The target is a two-component transcriptional regulator of the LytTR family, from Bacteroidota. Its binding site is built mainly of β-strands, where an exposed edge of backbone lies among hydrophobic and charged side chains.

Target sequence: MTVLKIGVVEDELVIARTILNSLEELGYSHCGPAINYTEAVDMLDNDKPDLVLLDIQLAGRKDGFDVAEKINETYKIPFIFLTANSDFETIGRAKLVKPHAYIVKPFTKEELYAAIEIAFNNFTAHRSHTKPEKGASHQGRNFMFVKDGYVFRKIFFDELLYLESEANYVLLHLKSLKKIMVRSTINDFMEHLDPDRFVRIHRRFSVNVHFIEDIFPDEVSLQGHRLPIGKSFRDGLFNVLGIKHS

The starting design is a 72-residue minibinder: GKPKEVIYGRFPFTYIENGQEVDVILFVEYDASLSKEEIKEMAKADLRLPRSLFGVPTPEEIEEIAQNFVNQ

The two are predicted to dock like this:
């Protein structure tokens, strides 16, 4: 398994050094900085990064949009815009060149990690013959990020069997004999999940419907577990599953 | 003070269930404006939950893990 190589295109060298240091701390390989279009193309040709962090404003006549067009035309790798401006119109224009993400400066190391992982996984998902529909309620993702120290750990929804509420914590039951505990309420945590895939079945449980094997009058079974169905949650569960229940 | 600054806790454990190893990771966030002693006590409280649920970490390990955490 090779380490991702992240290219940096940024003409403010103090910012560039901070980004490169963050990439090193996150465990990425890196190249750059390229401060203008010409250096960016040279970096792409010579260093062959897997993903590019790309400032919109660069030195010289060509800007980050020109680099993005070149990447899309020739190199076909994901890129993330770095922008000093959170203005909606500026962000909207960035979407016209279809970046895999954008982040507003200044940003934390954790925000950088999350953006890189999202952009790379969206890129690989498209190449594996599934194109997310625009306007999907869960944004077409099949994963979420859980903070793991200064980095975000990706959890695929296909690995997450069910949630269990315990005191002020949510216990994530993974199918690989792994459990993750986070300080949250089950309702708050579910706000980050696809409501068509994860449904509340009890005051203490929410299940991934893809793993439900059997539905009994007062329980569901999934991969060797039997979980209770609370009476007030039954209608919601059956509606999500498309089961007639009158 | 320092809005938005947090200290992240990552506490991995392994326990035996039905003859098989199960990995558990506790993720928690602490307000970075709190003192190291306050964060240590909060970490010890958080660590008591996997102790209660799975038997790990032991009480001695809880003290050691929390102390090592705040010394980072």
């Amino acid at each position: 398994m090779t380490v991702l190589k992240i290219g940096v295109v940024e003409d403010e060298l103090v910012i560039a050094r901070t980004i490169l240091n963050s990439l090193e701390e996150l465990g990425y390989s890196h190249c750059g900085p390229a401060i203008n279009y010409t250096e960016a193309v040279d970096m792409l040709d010579n260093d062959k990064p897997d993903l590019v962090l790309l400032d919109i404003q660069l030195a010289g006549r060509k800007d980050g949009f020109d680099v993005a067009e070149k990447i899309n035309e020739t190199y076909k790798i994901p890129f993330i815009f770095l922008t000093a401006n959170s203005d909606f119109e500026t962000i909207g224009r960035a979407k016209l060149v279809k970046p895999h993400a954008y982040i507003v400066k200044p940003f934390t190391k954790e925000e950088l990690y999350a953006a890189i992982e999202i952009a790379f996984n969206n890129f690989t998902a498209h190449r594996s013959h599934t194109k997310p529909e625009k306007g999907a309620s869960h944004q077409g993702r099949n994963f979420m990020f859980v903070k793991d120290g200064y980095v975000f750990r990706k959890i695929f929804f296909d690995e997450l069997l069910y949630l269990e509420s315990e005191a002020n914590y949510v216990l994530l039951h993974l199918k690989s004999l792994k459990k993750i505990m986070v300080r949250s309420t089950i309702n708050d945590f579910m706000e980050h999940l696809d409501p068509d895939r994860f449904v509340r079945i009890h005051r203490r449980f929410s299940v991934n419907v893809h793993f439900i094997e059997d539905i009994f009058p007062d329980e569901v079974s999934l991969q060797g577990h039997r979980l209770p169905i609370g009476k007030s949650f039954r209608d919601g569960l059956f509606n999500v599953l498309g089961i007639k229940h009158s | 003070g320092k809005p938005k600054e947090v200290i992240y806790g990552r506490f991995p454990f392994t326990y035996i269930e039905n003859g098989q190893e199960v990995d558990v990771i506790l993720f928690v966030e602490y307000d970075a404006s709190l003192s190291k002693e306050e964060i240590k006590e909060m970490a010890k409280a958080d660590l008591r939950l996997p102790r209660s649920l799975f038997g790990v970490p032991t009480p001695e390990e809880i003290e050691e893990i929390a102390q090592n955490f705040v010394n980072q």

All structures and outcomes here are computed predictions, with no experimental backing.

The binder's second strand pairs with the target's edge, with Asp23, Ile25 and Phe27 making backbone hydrogen bonds along target Leu177, Lys179 and Met181. Its first helix covers target Tyr169, Leu171 and Met181, while its first strand reaches target Lys147 through Tyr150. Each round alters the running best, and residues belong to the binder unless marked as the target's.

In round 1, under Pro50 to Asp and Phe54 to Leu, the predicted interface becomes weaker. Pro50 normally rests on target Met181, and Phe54 on target Leu171 and Lys179, but the variant cannot be placed reliably. A charge beside methionine and a smaller side chain in place of the ring may both spoil this packing. The starting design stays.

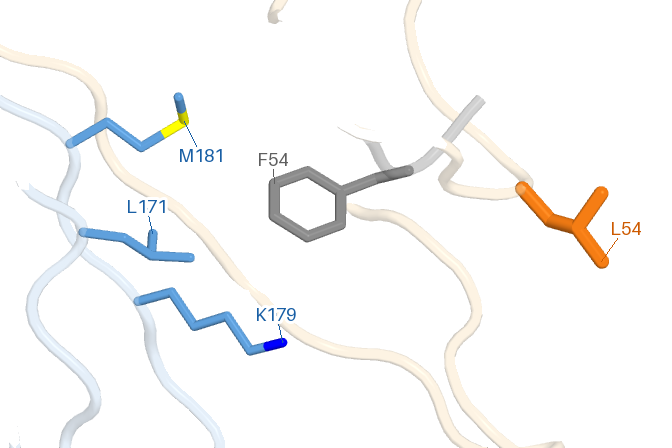
Phe54 to Leu, with the old side chain gray, the new one orange, and target Leu171, Lys179 and Met181 blue. Only one of the repeated predictions is pictured each time, with dashes for its possible hydrogen bonds; the description keeps to bonds found in a majority of the models.

In round 2, with Asp23 to Glu and Phe27 to Leu, the binder is expected to bind far more avidly. Both positions keep their backbone bonds. The longer Glu23 now lies against target Lys178, whose charge complements its own. Leu27 retains contact with target Asp148, Ile180 and Val182 but leaves target Val146, and Glu29 loses its salt bridge to target Lys147. Either replacement could supply the gain, and both are carried forward.

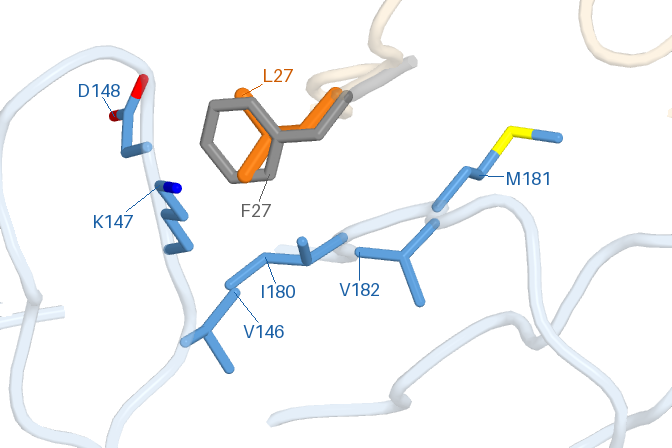
Phe27 to Leu among target Val146, Asp148, Ile180 and Val182.

Round 3's variant, Glu23 to Arg with Ala45 to Met, is predicted to be a far worse binder than the running best. Arg23 keeps the strand pairing but leaves target Lys178, plausibly through repulsion between like charges. Ala45 only grazes target Tyr169, and Met45 finds no lasting partner. The binder also shifts on the target, and the pair is dropped.

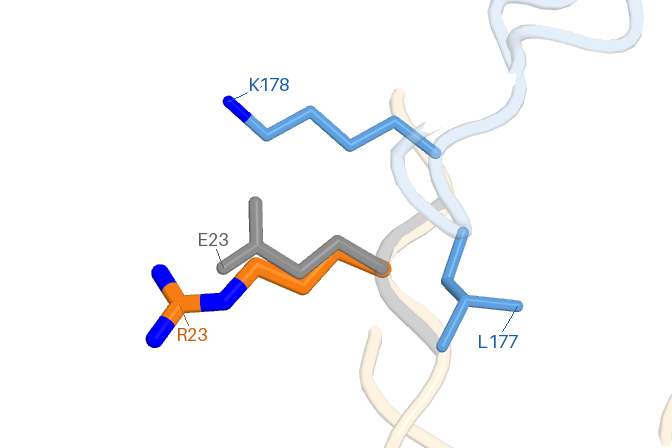
Glu23 to Arg beside target Leu177 and Lys178.

In round 4, where Glu23 to Gln and Tyr30 to Ser are made, computed affinity falls sharply. No dependable arrangement of the complex emerges. Glutamine has glutamate's length without its charge, which again suggests that an acid suits target Lys178, although losing Tyr30's faint contact with target Arg183 may also matter. Neither is kept.

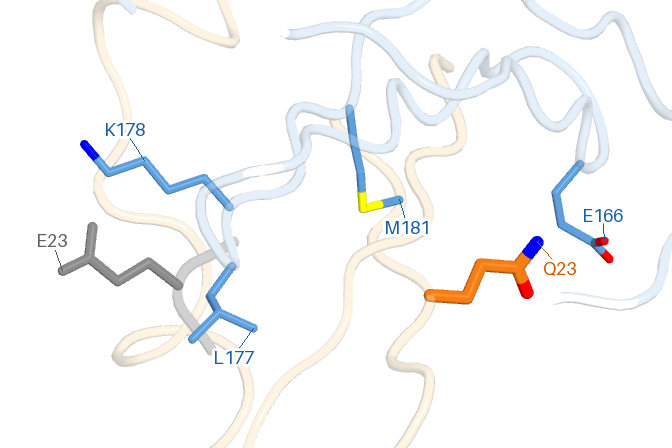
Glu23 to Gln near target Leu177 and Lys178.

In round 5, Leu49 to Met with Pro50 to Val renders the modelled binder far more potent at binding. Met49 stays on target Tyr169 and Met181 while leaving target Glu166. Val50 keeps the contact with target Met181, which Leu53 now joins, though Leu27 leaves target Val182. A flexible methionine and the removal of a helical proline may let the helix settle better. This becomes the running best.

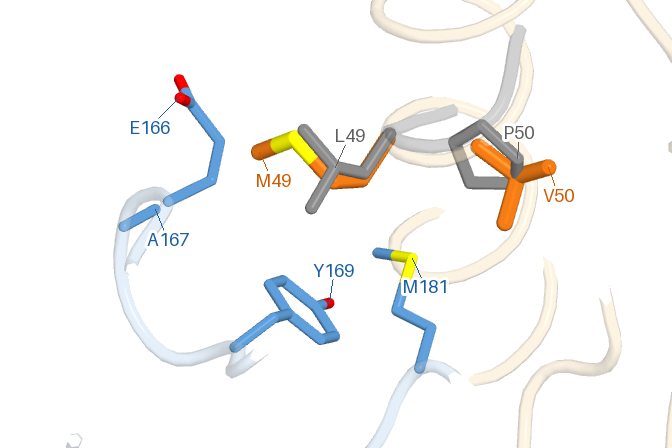
Leu49 to Met and Pro50 to Val with target Glu166, Tyr169 and Met181.

In round 6, with Lys4 to Leu and Tyr8 to Ile, predicted binding weakens. Tyr8 hydrogen-bonds to target Lys147 and lies against target Gly149 and Tyr150. Ile8 touches target Glu117 and Lys147 but has no hydroxyl for that bond. Leu4's new contacts with target Ala114 and Ile118 apparently cannot compensate, and both replacements are discarded.

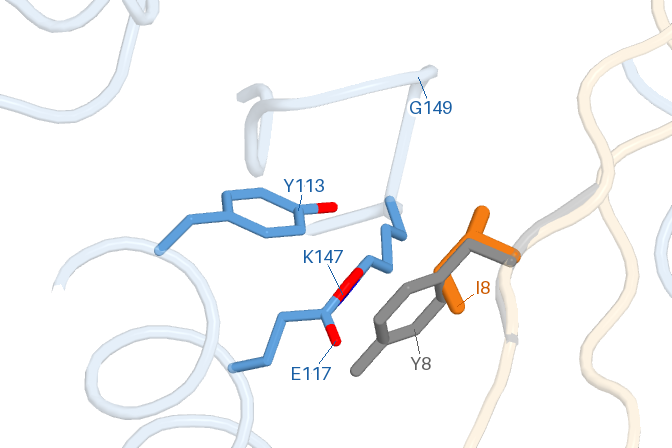
Tyr8 to Ile near target Glu117, Lys147 and Gly149.

In round 7, under Lys4 to Gln and Tyr8 to Leu, the computed interface becomes weaker. Position 4 has no stable partner before or after. Leu8 preserves the packing against target Gly149 and Tyr150 but loses target Lys147, so tyrosine's reach and hydrogen bond probably matter. The running best stands.

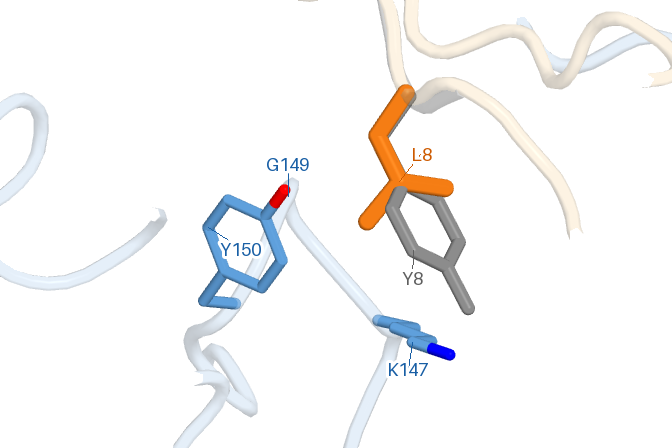
Tyr8 to Leu beside target Lys147, Gly149 and Tyr150.

In round 8, with Val6 to Tyr and Gln67 to Glu, the binder is expected to bind much as before. Neither position engages the target consistently in either form, which fits the outcome, although Leu26 loses touch with target Tyr169. The replacements are not retained.

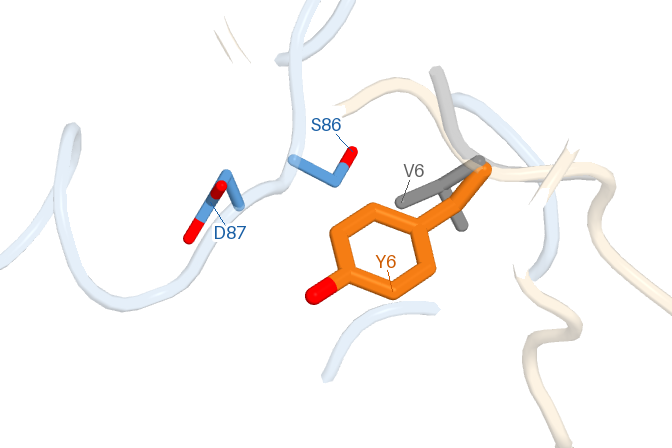
Val6 to Tyr with target Ser86 and Asp87.

Round 9's variant, Glu5 to Gly with Val24 to Gln, is modelled as a far worse binder than the running best. Gln24 still meets target Lys179, but the binder moves, parting Met49 from target Met181 and Phe54 from target Lys179. Position 5 has no regular target contact in either design. Glycine may loosen its loop, or polar glutamine may support the strand less well than valine. Both are dropped.

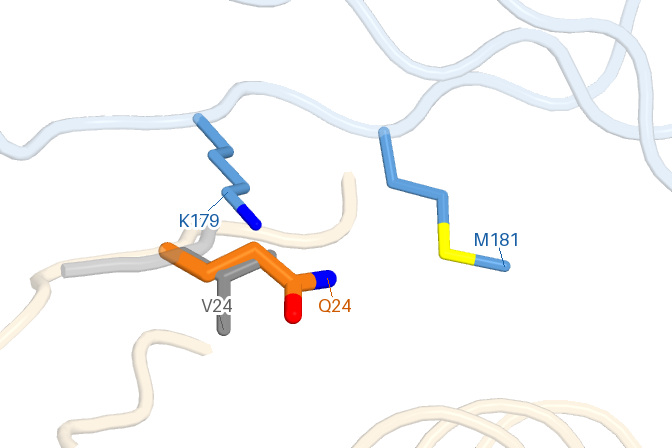
Val24 to Gln beside target Lys179 and Met181.

In round 10, where Asp46 to Ala and Phe54 to Tyr are made, predicted affinity drops steeply. The variant's placement is uncertain, but alanine cannot reproduce Asp46's hydrogen bond to target Tyr169 or its salt bridge to target Arg183. Tyrosine also brings a hydroxyl to a ring that packs against target Leu171. Neither is adopted.

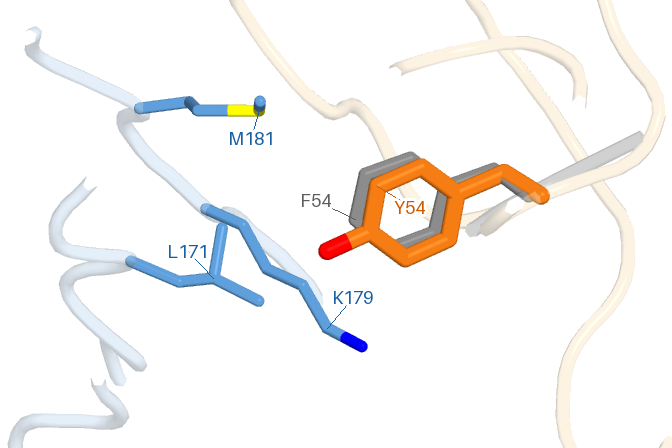
Phe54 to Tyr with target Leu171, Lys179 and Met181.

In round 11, Val6 to Ser with Val28 to Tyr renders the binder far less potent in predicted binding. Ser6 merely brushes target Tyr150. Tyr28 contacts target Arg183 as valine does, but Glu29 loses its backbone hydrogen bond to that arginine, and Phe54 leaves target Lys179. The bulky ring may disturb this end of the strand, and the pair is set aside.

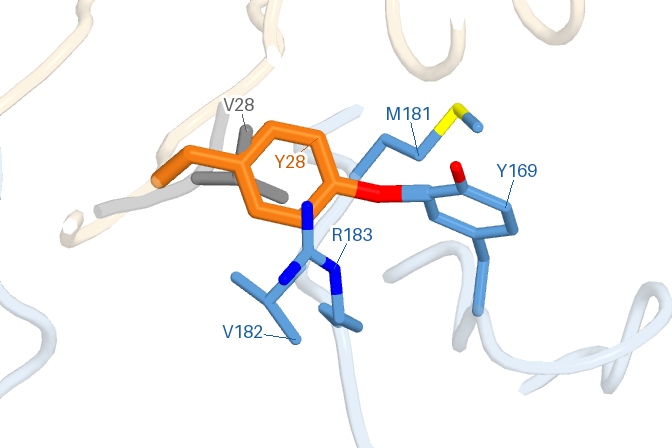
Val28 to Tyr near target Tyr169 and Arg183.

In round 12, with Asp46 to Tyr and Met49 to Tyr, computed binding weakens greatly. No trustworthy complex is obtained. The acid that pairs with target Arg183 is gone, and two large rings probably crowd the surface around target Tyr169 and Met181. The running best is unchanged.

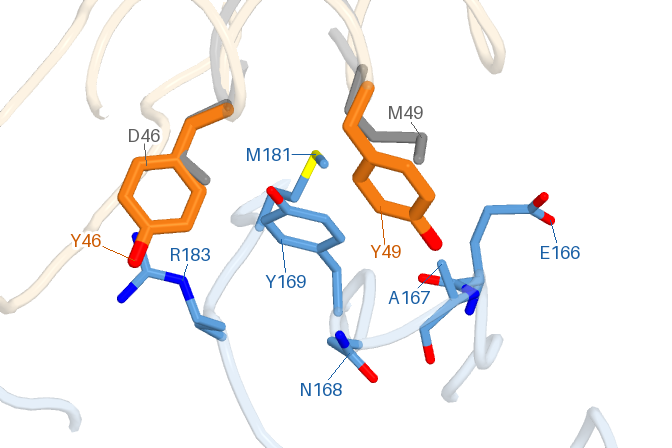
Asp46 to Tyr and Met49 to Tyr with target Tyr169, Met181 and Arg183.

In round 13, under Gln20 to Lys and Ser52 to Lys, the predicted interface becomes stronger. Lys20 rests on target Leu177 as glutamine does. Lys52, unlike serine, just reaches target Glu166, while Leu26 leaves target Tyr169. Attraction between opposite charges may help, but such small changes do not fully explain the gain. Both lysines join the running best.

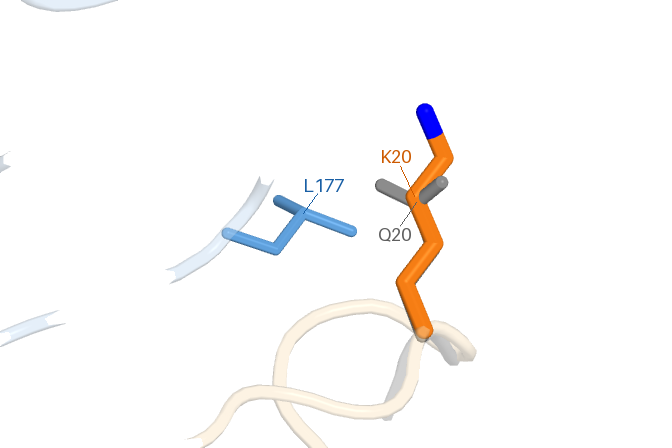
Gln20 to Lys beside target Leu177.

In round 14, with Leu27 to Tyr and Met49 to Leu, the binder is expected to bind far less avidly. Both positions keep their partners, Tyr27 adds target Val182, and nearby strand residues gain packing. However, Val28, Glu29 and Asp46 all lose interactions with target Arg183, suggesting that extra packing is a poor trade for holding this arginine. The variant is discarded.

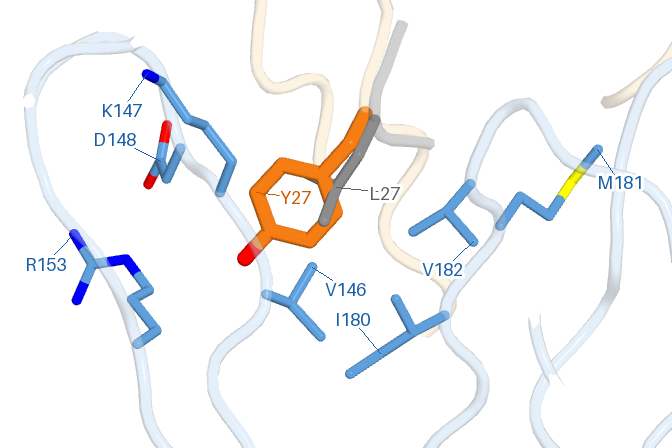
Leu27 to Tyr among target Asp148, Ile180 and Val182.

Round 15's variant, Ile25 to Thr with Val50 to Ala, is predicted to be a worse binder than the running best. Thr25 preserves the backbone bonds, but Ala50 scarcely reaches target Met181, and Phe54 trades target Lys179 for that methionine. Reduced hydrophobic bulk at either position could be responsible, and neither replacement is kept.

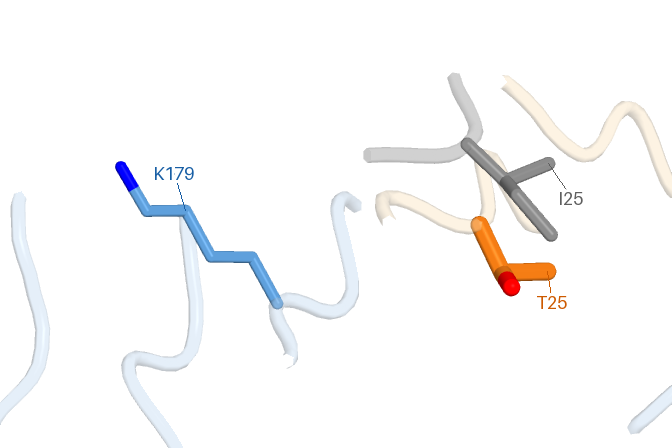
Ile25 to Thr beside target Lys179.

In round 16, where Ile25 to Thr and Leu26 to Met are made, computed affinity declines. The strand pairing survives, Met26 adds contact with target Tyr169, and Lys52 forms a salt bridge with target Glu166. Yet target Met181, while gaining Val24, loses Met49 and Val50. Met26 may displace the helix, or threonine may carry a cost shared with round 15. Both are dropped.

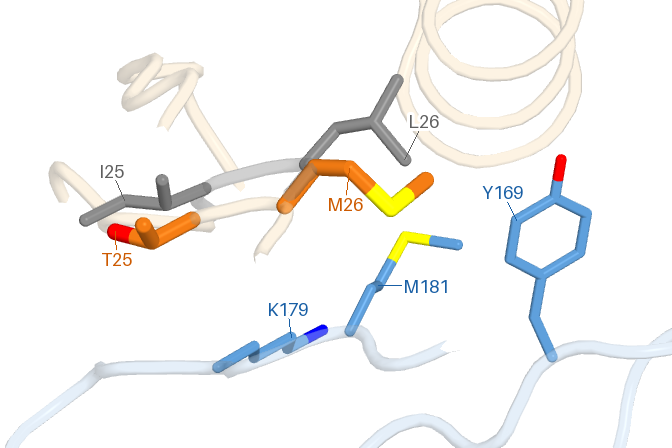
Ile25 to Thr and Leu26 to Met with target Tyr169, Lys179 and Met181.

In round 17, Glu5 to Asp with Leu27 to Phe renders the modelled binder far less potent at binding. In the running best, Glu5 forms a salt bridge with target Lys98, which the shorter aspartate loses. Phe27 has the same partners as leucine, so the contacts reveal no penalty there, although rounds 2 and 14 also fit a preference for leucine over a ring. The running best remains.

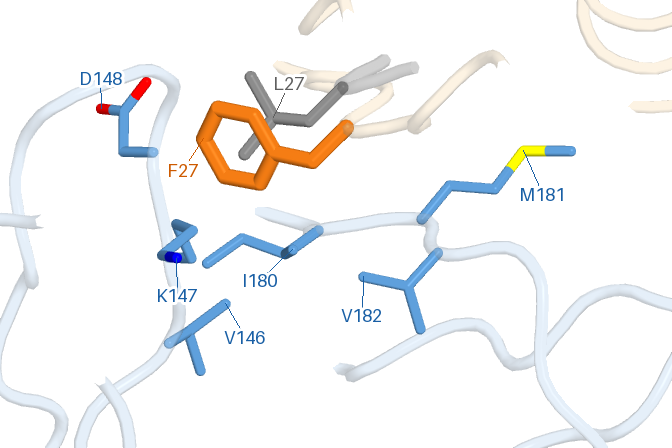
Leu27 to Phe among target Asp148, Ile180 and Met181.

In round 18, with Ile25 to Val and Val28 to Tyr, predicted binding weakens greatly. Val25 keeps its backbone bonds and adds contact with target Ile180. Tyr28 stays against target Arg183, but Glu29 again loses its backbone bond there. The parallel with round 11 makes tyrosine the likelier cause, and the pair is not retained.

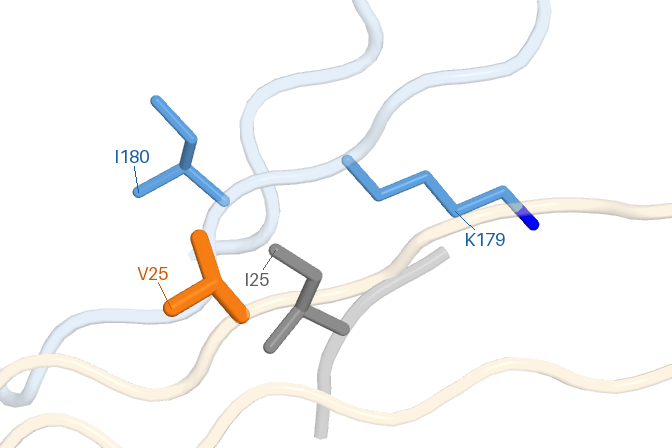
Ile25 to Val beside target Lys179 and Ile180.

The best design overall comes from round 13 and carries Gln20 to Lys, Asp23 to Glu, Phe27 to Leu, Leu49 to Met, Pro50 to Val and Ser52 to Lys. Its interface is modelled with confidence, and it is predicted to bind far better than the start.

Final sequence: GKPKEVIYGRFPFTYIENGKEVEVILLVEYDASLSKEEIKEMAKADLRMVRKLFGVPTPEEIEEIAQNFVNQ

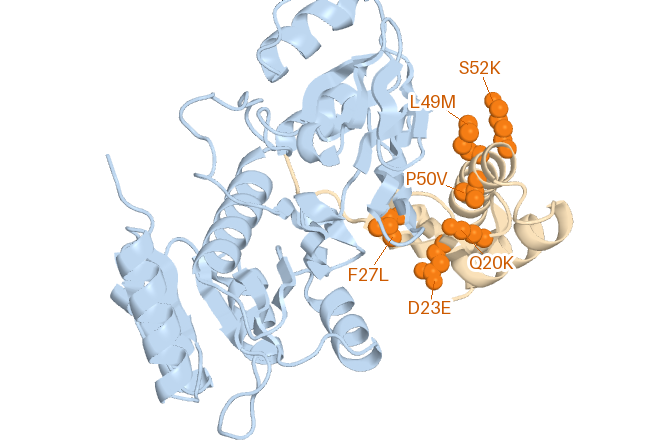
The final complex, with the target pale blue, the binder pale orange and side chains that differ from the start as orange spheres.

Against this target, the predictions favor a strand paired through positions 23, 25 and 27, with glutamate at 23 beside target Lys178, isoleucine at 25, leucine at 27 and compact valines at 24 and 28. They favor a hydrophobic helix face, Met49, Val50, Leu53 and Phe54, over target Tyr169, Leu171 and Met181. Around it, Asp46 and the Glu29 backbone bond hold target Arg183, Tyr8 bonds to target Lys147, Glu5 reaches target Lys98, and lysines occupy 20 and 52. Because replacements come in pairs, each individual preference is an inference. The predictions disfavor removing the acids at 23 and 46, placing aromatic rings at 27, 28 or 49, putting a charged or very small residue at 50, and gaining packing at the expense of the bonds to target Arg183.